The target is a universal stress protein.

Target sequence: MARSILVAHDDSSHAQAALEYALETFPDARIVLFHAIDPFAVTADESELPPLTESWLEEQRADAAELFEEAREAVVDEDVTIETDTAVGSPPQTILGYVEDSEIDQIVLGGRGRSAGPSSEFRLGSTAELVVRRANVPVIVVR

Starting nanobody (VHH), numbered sequentially along the chain: QVQLQESGGGLVQAGGSLRLSCAASGNTYSYNIMGWYRQAPGKEREFVAAINDGGRTYYADSVKGRFTISRDNAKNTVYLQMNSLKPEDTAVYYCASELGAYWGQGTQVTVSS

Predicted structure:
Amino acid sequence: MARSILVAHDDSSHAQAALEYALETFPDARIVLFHAIDPFAVTADESELPPLTESWLEEQRADAAELFEEAREAVVDEDVTIETDTAVGSPPQTILGYVEDSEIDQIVLGGRGRSAGPSSEFRLGSTAELVVRRANVPVIVVR
Amino acid sequence: QVQLQESGGGLVQAGGSLRLSCAASGNTYSYNIMGWYRQAPGKEREFVAAINDGGRTYYADSVKGRFTISRDNAKNTVYLQMNSLKPEDTAVYYCASELGAYWGQGTQVTVSS
């Protein structure tokens, strides 16, 4: 049976690297490119939170669709099939919940790069750290 | 799977109060955002309130100052305290996980004038 792999995408270069790694390493796998819609994400000095209406959620899903289209266009192999999906909530919790509810065998996600500074020490981002600690399936962190 | 069970609805006079409860079952990591929506007859379902796993809350303008959402993570339960109820609050109230990925069956709230 073909393996099903969730690739977490947060609109960063690390996320695109995770997608490319999964496609190269598991060419026969079912790939689900996944994005979390977090209505509680802190933004700059915005004075109002979104209304959290169904129409607002529809706009967020449309924005995610544009993100996914850009990710697909960056992958040059026109024969690859990439499924896409979203869930509402913080990234680590939505990733873990999606895996619980779906037939996902493995998670691939980007690790954050170094925080900056002179140290050579590498730290995982908060999403990767929580997913690694909590997931019930194998997790690959692409650095 | 996530299962959601609402309770606490009923008939109340204008100016009164009700407290709705939503008991959730399943993996607690799946409940990072819980909320309440409502649907009056002939209207679209509308957002009422939400709370994240850290306790941050958000309310629709129509209920701010009157409704309070809270959660008890030990019981996997979310509450909606509804004060100063008005006839226009009459609706079926739905508990939602992930702002609508999972819904309860709904509980009727009727506010008489």

All structures and binding effects described here are computed, not measured.

The first variant, N32R/T57W/Y58F/L99N, alters all three of the binder's CDR loops. The starting design has no reliable placement on the target, so its residues have no known partners. Introduced into this binder, the set is a predicted setback for binding. The variant cannot be placed reliably either, and no single mutation can be blamed. The starting design remains the best design so far.

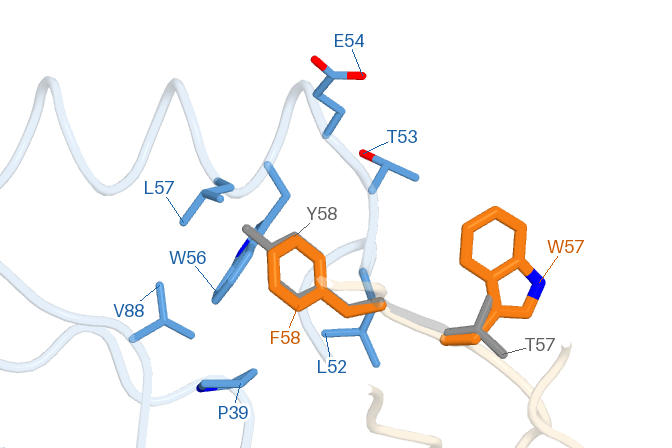
Y58F and T57W near target Leu52, Trp56 and Leu57, with the old binder overlaid on the new pose, old side chains in gray, new ones in orange and target residues in blue. Each close-up shows one of several predicted models, with close polar atoms joined by dashes; the text counts only contacts that most of the models share.

N32Y replaces a small amide in CDR1, whose contacts are unknown, with an aromatic ring. Relative to the best design so far, it makes the predicted interaction neither stronger nor weaker. Binder Tyr32 does find a defined site against target Gly89, Ser90 and Gln93, but that brings no evident advantage, and the mutation is not kept.

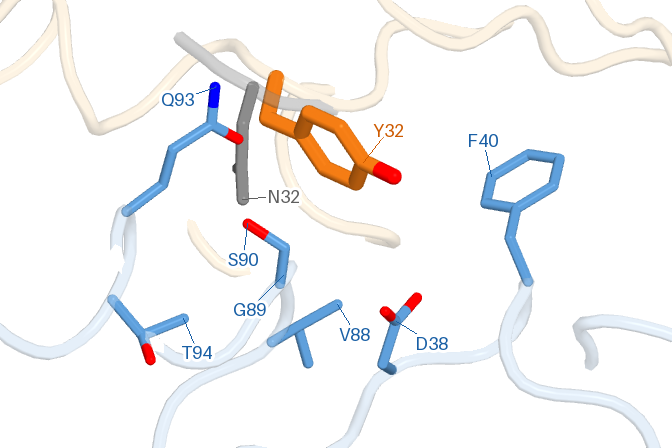
N32Y beside target Gly89, Ser90 and Gln93.

Y29H exchanges a CDR1 tyrosine, also without an assigned partner, for a smaller, more polar ring. The modeling suggests that it leaves binding about the same. The binder's position remains uncertain, so this says little about what the ring could do in a settled interface. Tyr29 stays.

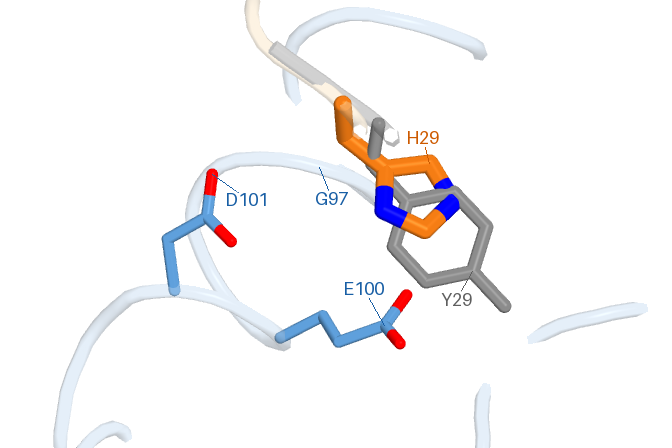
Y29H near target Gly97, Glu100 and Asp101, with the old binder overlaid on the new pose.

Y29A/S30T/I33V/E98A trims two CDR1 side chains, adds a methyl group to another and removes an acid from CDR3. This variant's predicted engagement with the target fades, and it is set aside. Lost side-chain surface or charge could be responsible, but there is no dependable complex in which to check.

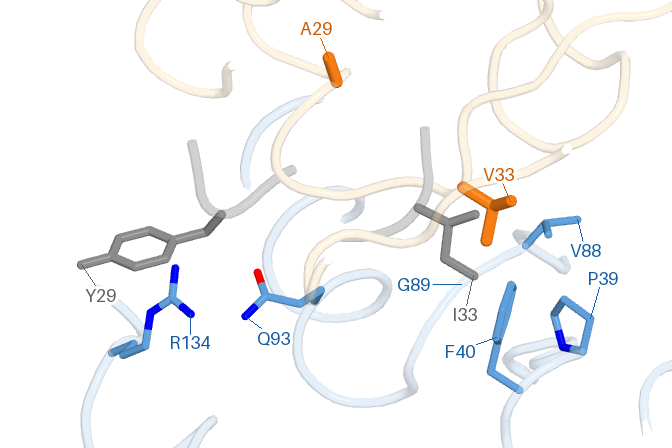
I33V and Y29A, with target residues including Pro39, Phe40 and Val88.

Y29W/N52R/T57I/Y58V enlarges the CDR1 ring and gives CDR2 a positive charge and two branched hydrophobic residues. Where these mutations are made, the binder's computed affinity slips. No clear binding mode emerges to explain the loss, and none of them is carried forward.

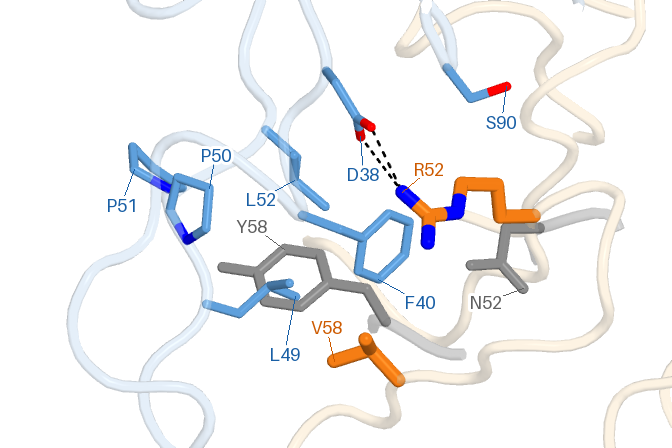
Y58V and N52R near target Asp38, Phe40 and Leu49.

L99S puts a small hydroxyl side chain in place of a CDR3 leucine. In the prediction, it appears to compromise binding, so the leucine stays. Neither residue has trustworthy contacts here, but because the mutation is made alone, it suggests that hydrophobic bulk at binder position 99 is useful.

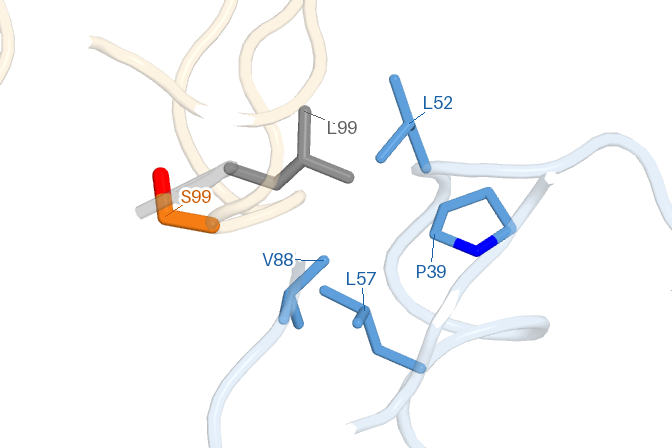
L99S with target Pro39, Leu52, Leu57 and Val88.

I33L moves the branch point of a CDR1 side chain while keeping its size. Introduced into the starting design, it is a setback for modeled binding and is dropped. The placement is too uncertain to show why, though the position may prefer a residue that branches next to the backbone, as isoleucine does.

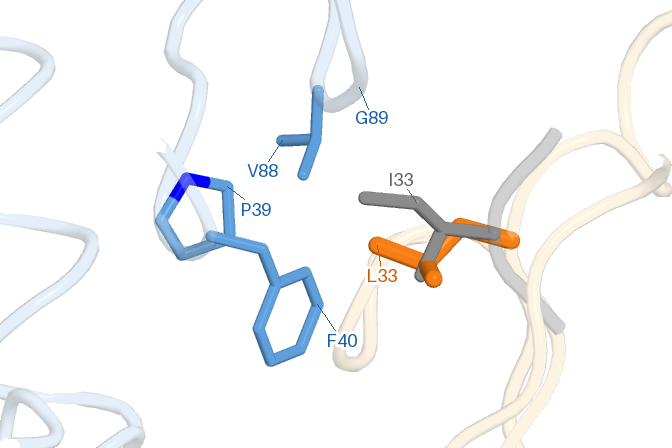
I33L with target Pro39, Phe40, Val88 and Gly89.

T57I/Y58P/E98D/Y102W puts isoleucine and proline into CDR2, shortens the CDR3 acid and enlarges a CDR3 ring. Relative to the best design so far, it makes the predicted interaction weaker. Proline could strain the CDR2 backbone, but with four mutations and an unresolved interface that is only a guess. The set is not kept.

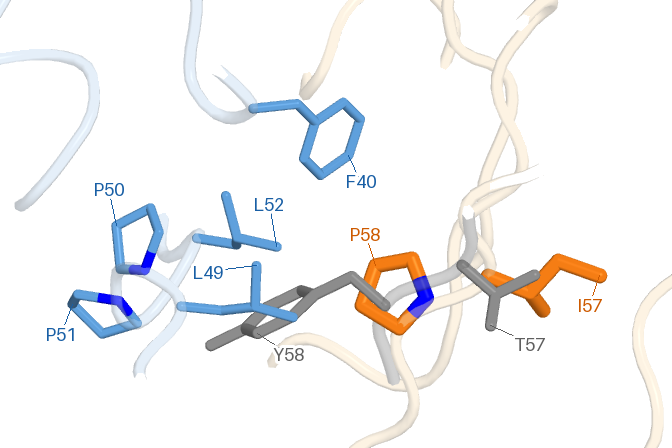
Y58P and T57I near target Phe40, Leu49 and Pro51.

A50E/R56S/Y58S/Y102K adds an acid to CDR2, cuts two of its long side chains to serine and places a lysine in CDR3. The modeling suggests that it loosens binding compared with the starting design, which is retained. There are again no reliable contacts to account for the result.

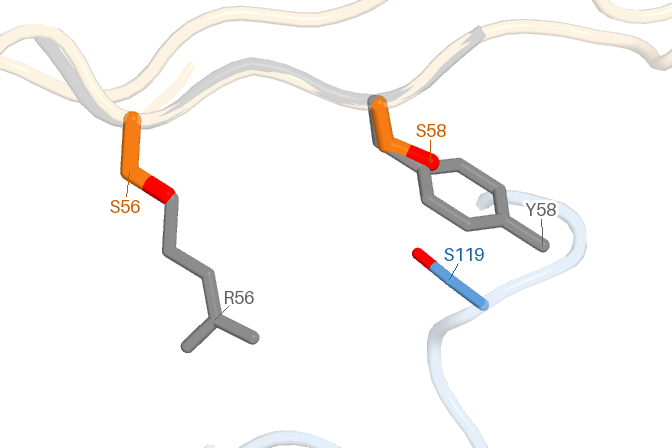
Y58S and R56S with target Ser119, the old binder overlaid on the new pose.

N32R/L99R brings arginines into CDR1 and CDR3. The variant's modeled engagement with the target fades, its position stays undefined, and it is discarded. Asparagine, serine and arginine in place of binder Leu99 have now each appeared in a variant predicted to be weaker. That fits a need for a hydrophobic residue there, although only serine is tested alone.

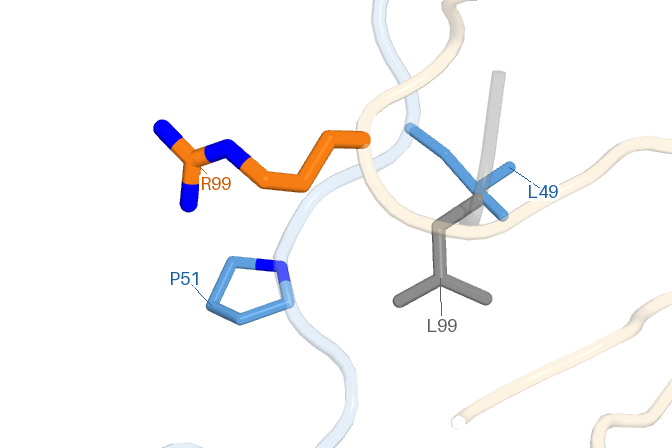
L99R near target Leu49 and Pro51, with the old binder overlaid on the new pose.

Y58G removes the whole side chain of a CDR2 tyrosine that has no established contacts. Where it is made, the binder's predicted affinity climbs sharply, and this becomes the best design so far. The binder now takes a defined position, in which its Gly58 only grazes target Leu49. The gain therefore probably comes from removing an obstruction or freeing the backbone, letting other residues reach the target. Phenylalanine, valine, proline and serine here all came with other mutations, so they do not prove that only glycine would serve.

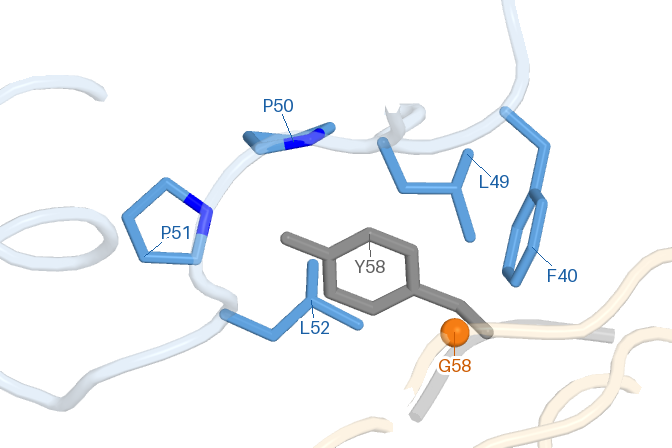
Y58G beside target Phe40, Leu49, Pro50, Pro51 and Leu52.

S30R/N32L is made on top of Y58G. In CDR1, Ser30 lightly brushes target Gly97 and Asp101, while binder Asn32 rests against target Gln93. In the prediction, the pair appears to boost binding greatly, and both mutations are carried forward.

Binder Leu32 lies against Gln93 and Thr94 on a target helix, whereas Arg30 has no consistent partner. The rest of the loop changes its grip: Asn27 gives up its hydrogen bonds and packing along target Gly97, Glu100 and Asp101, binder Thr28 hydrogen-bonds to that aspartate, and binder Tyr29 gains packing against target Ala87 and Tyr98. Leucine covering the nonpolar parts of the helix side chains is a plausible cause, but either mutation could drive the rearrangement.

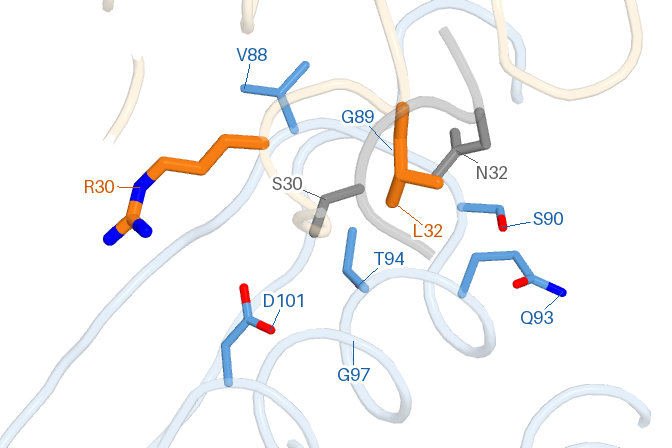
N32L and S30R with target Gln93, Thr94, Gly97 and Asp101.

I33V shortens the CDR1 isoleucine that sits against target Pro39, Phe40, Val88 and Gly89. Introduced into this binder, it is a neutral change for predicted binding and is not adopted. Val33 keeps all those partners except Gly89. Binder Arg30 gains a salt bridge to target Asp85 and a hydrogen bond to the backbone of target Thr86, and the binder's Thr28 backbone bonds to target Asp101. Binder Leu99, however, leaves target Val88, so gains and losses may cancel. Valine also preserves the branching near the backbone that leucine lacks, which may be why it is tolerated.

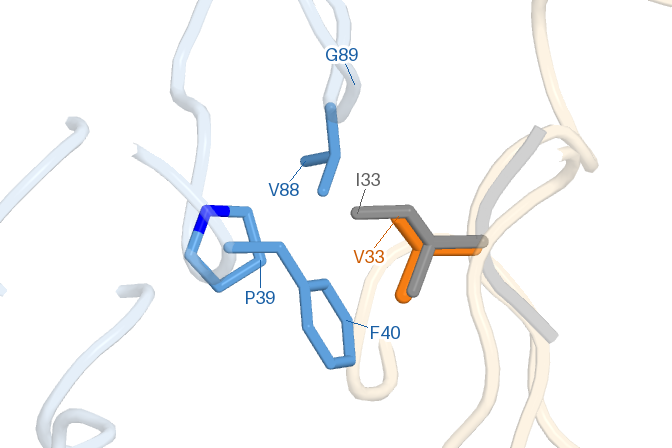
I33V with target Pro39, Phe40, Val88 and Gly89.

Y29F/G58S removes the hydroxyl from binder Tyr29, which contacts target Ala87, Gly97, Tyr98 and Asp101, and adds a side chain at binder Gly58, which skims target Phe40 and Leu49. Relative to the best design so far, the pair makes the predicted interaction much weaker and is rejected.

Ser58 packs against the same two residues, but Phe29 has no stable contact. Binder Thr28 loses its hydrogen bond and Leu32 its packing, while binder Arg30 pairs with target Glu100 and binder Tyr31 meets target Gln93 and Leu96. CDR1 seems to have shifted along the helix. The missing hydroxyl or crowding by serine could each be the cause.

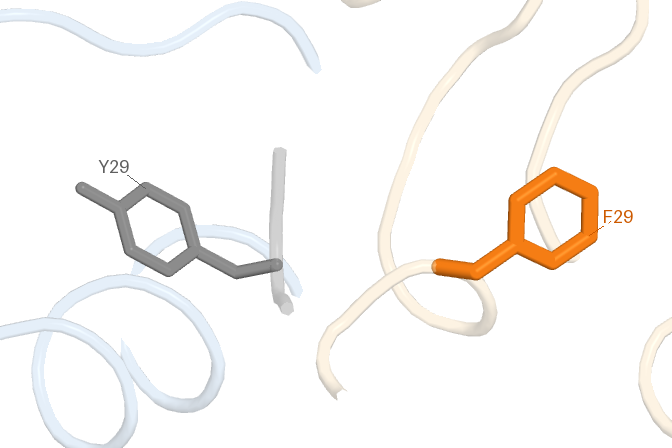
Y29F, with the old binder overlaid on the new pose and no target residue close enough to draw.

N27K places a long, positive side chain in CDR1, where asparagine just reaches target Asp101. The modeled complex suggests that it loosens binding, so Asn27 stays. Lys27 lies against the aspartate without forming a salt bridge, and binder Leu99 trades target Val88 for Leu57. The lysine may lose freedom and hydration without a charge pair to repay the cost.

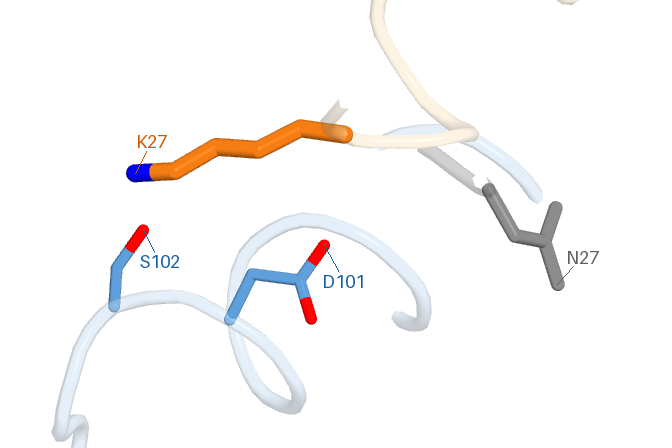
N27K near target Asp101 and Ser102, with the old binder overlaid on the new pose.

I51L reshapes a CDR2 residue in marginal contact with target Phe40. The variant's predicted engagement with the target remains steady, and it is not retained. Leu51 is just as peripheral, which probably explains the tolerance. Binder Leu99 again loses target Val88, so that particular contact seems dispensable.

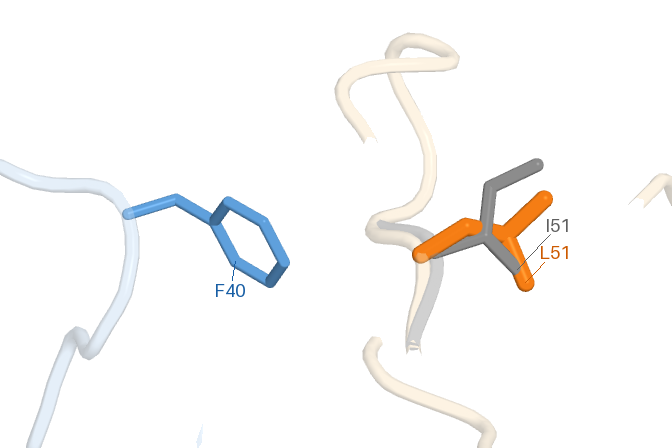
I51L beside target Phe40.

I33V/I51M/D53I/A101S spans all three loops. Binder Ile33 sits on the patch around target Phe40 and Val88. The others make only glancing contact: Ile51 with target Phe40, Asp53 with target Gln93, and Ala101 with target Leu57 and Arg61. Where these mutations are made, computed affinity climbs, giving a new best design so far.

Binder Ser101 now hydrogen-bonds to target Arg61, Val33 holds on to target Phe40 and Val88, and binder Met51 and Ile53 stay at the margin. Binder Thr28 switches to a backbone hydrogen bond with target Asp101, Arg30 engages target Asp85 and Thr86, and Leu99 leaves target Val88. Much the same shifts accompany the neutral I33V, so they are unlikely to explain the gain alone. The serine's bond or removal of the charge at binder position 53 may contribute, but neither is isolated.

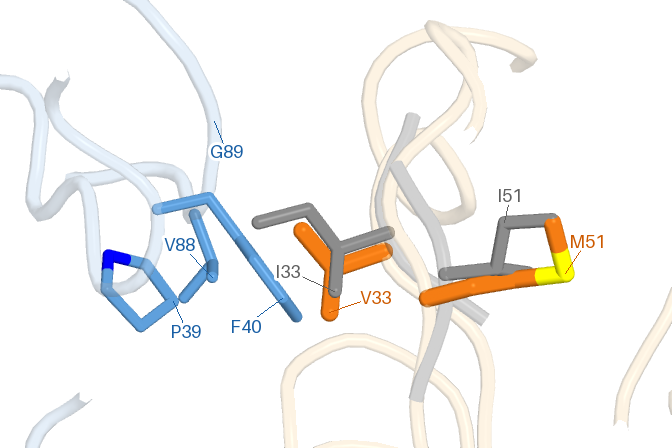
I33V and I51M with target Pro39, Phe40, Val88 and Gly89.

S101D puts an acid in place of the CDR3 serine that hydrogen-bonds to target Arg61. In the prediction, it appears to compromise binding, and serine is kept. The new aspartate forms a salt bridge with Arg61, but binder Thr28 loses its backbone bond to the target's own Asp101. Binder Glu98 already pairs with that arginine, so a second acid may add little while repelling the first and costing more to strip of water.

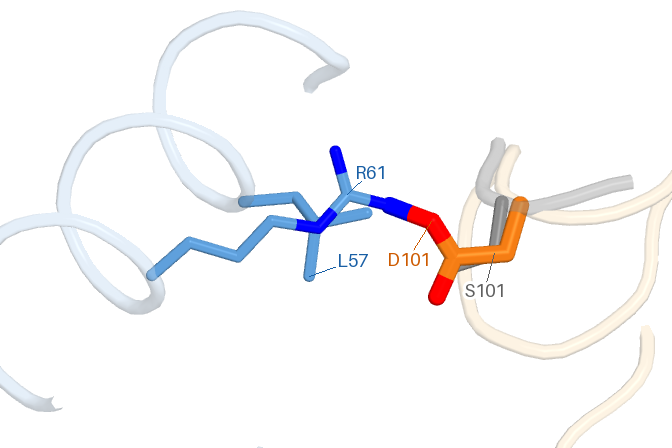
S101D beside target Leu57 and Arg61.

The best design overall is S30R/N32L/I33V/I51M/D53I/Y58G/A101S, which has a confidently modeled interface and is predicted to bind far better than the start.

Final sequence: QVQLQESGGGLVQAGGSLRLSCAASGNTYRYLVMGWYRQAPGKEREFVAAMNIGGRTGYADSVKGRFTISRDNAKNTVYLQMNSLKPEDTAVYYCASELGSYWGQGTQVTVSS

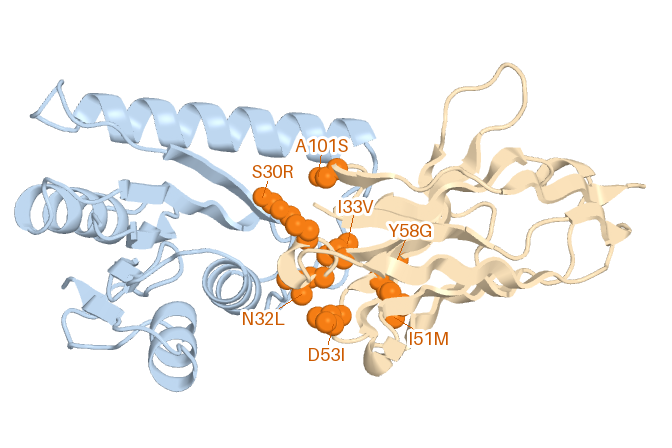
The whole final complex, with the target in pale blue, the binder in pale orange and the side chains that differ from the start as orange spheres.

The predictions favor a binder that covers this target's nonpolar patches and sets polar partners around them. In CDR1, that means Tyr29 against target Ala87 and Tyr98, Leu32 on target Gln93 and Thr94, and isoleucine or valine at position 33 over target Phe40 and Val88. The Thr28 backbone bonds to target Asp101, and Arg30 reaches target Asp85, though that salt bridge brings no clear gain of its own.

In CDR2, glycine at position 58 is the best-supported single choice. It may make room for binder Asn52 and Arg56 to lie against target Phe40, with the arginine also bonding to its backbone. In CDR3, the models favor a hydrophobic Leu99 among target Pro39, Leu52, Trp56 and Leu57, with an acidic Glu98 and a small, neutral Ser101 sharing target Arg61. The framework also takes part, although no variant tests it: Tyr37 and Phe47 meet target Leu52, and Arg45 and Trp103 meet target Glu54.

On the binder, the predictions argue against tyrosine at 58, a polar residue at 99, leucine at 33, lysine at 27, aspartate at 101 and the Y29F/G58S pair. Placing a charge beside an opposite one on the target is not enough to improve predicted binding, and the largest gains come with changes in how the binder or a whole loop sits.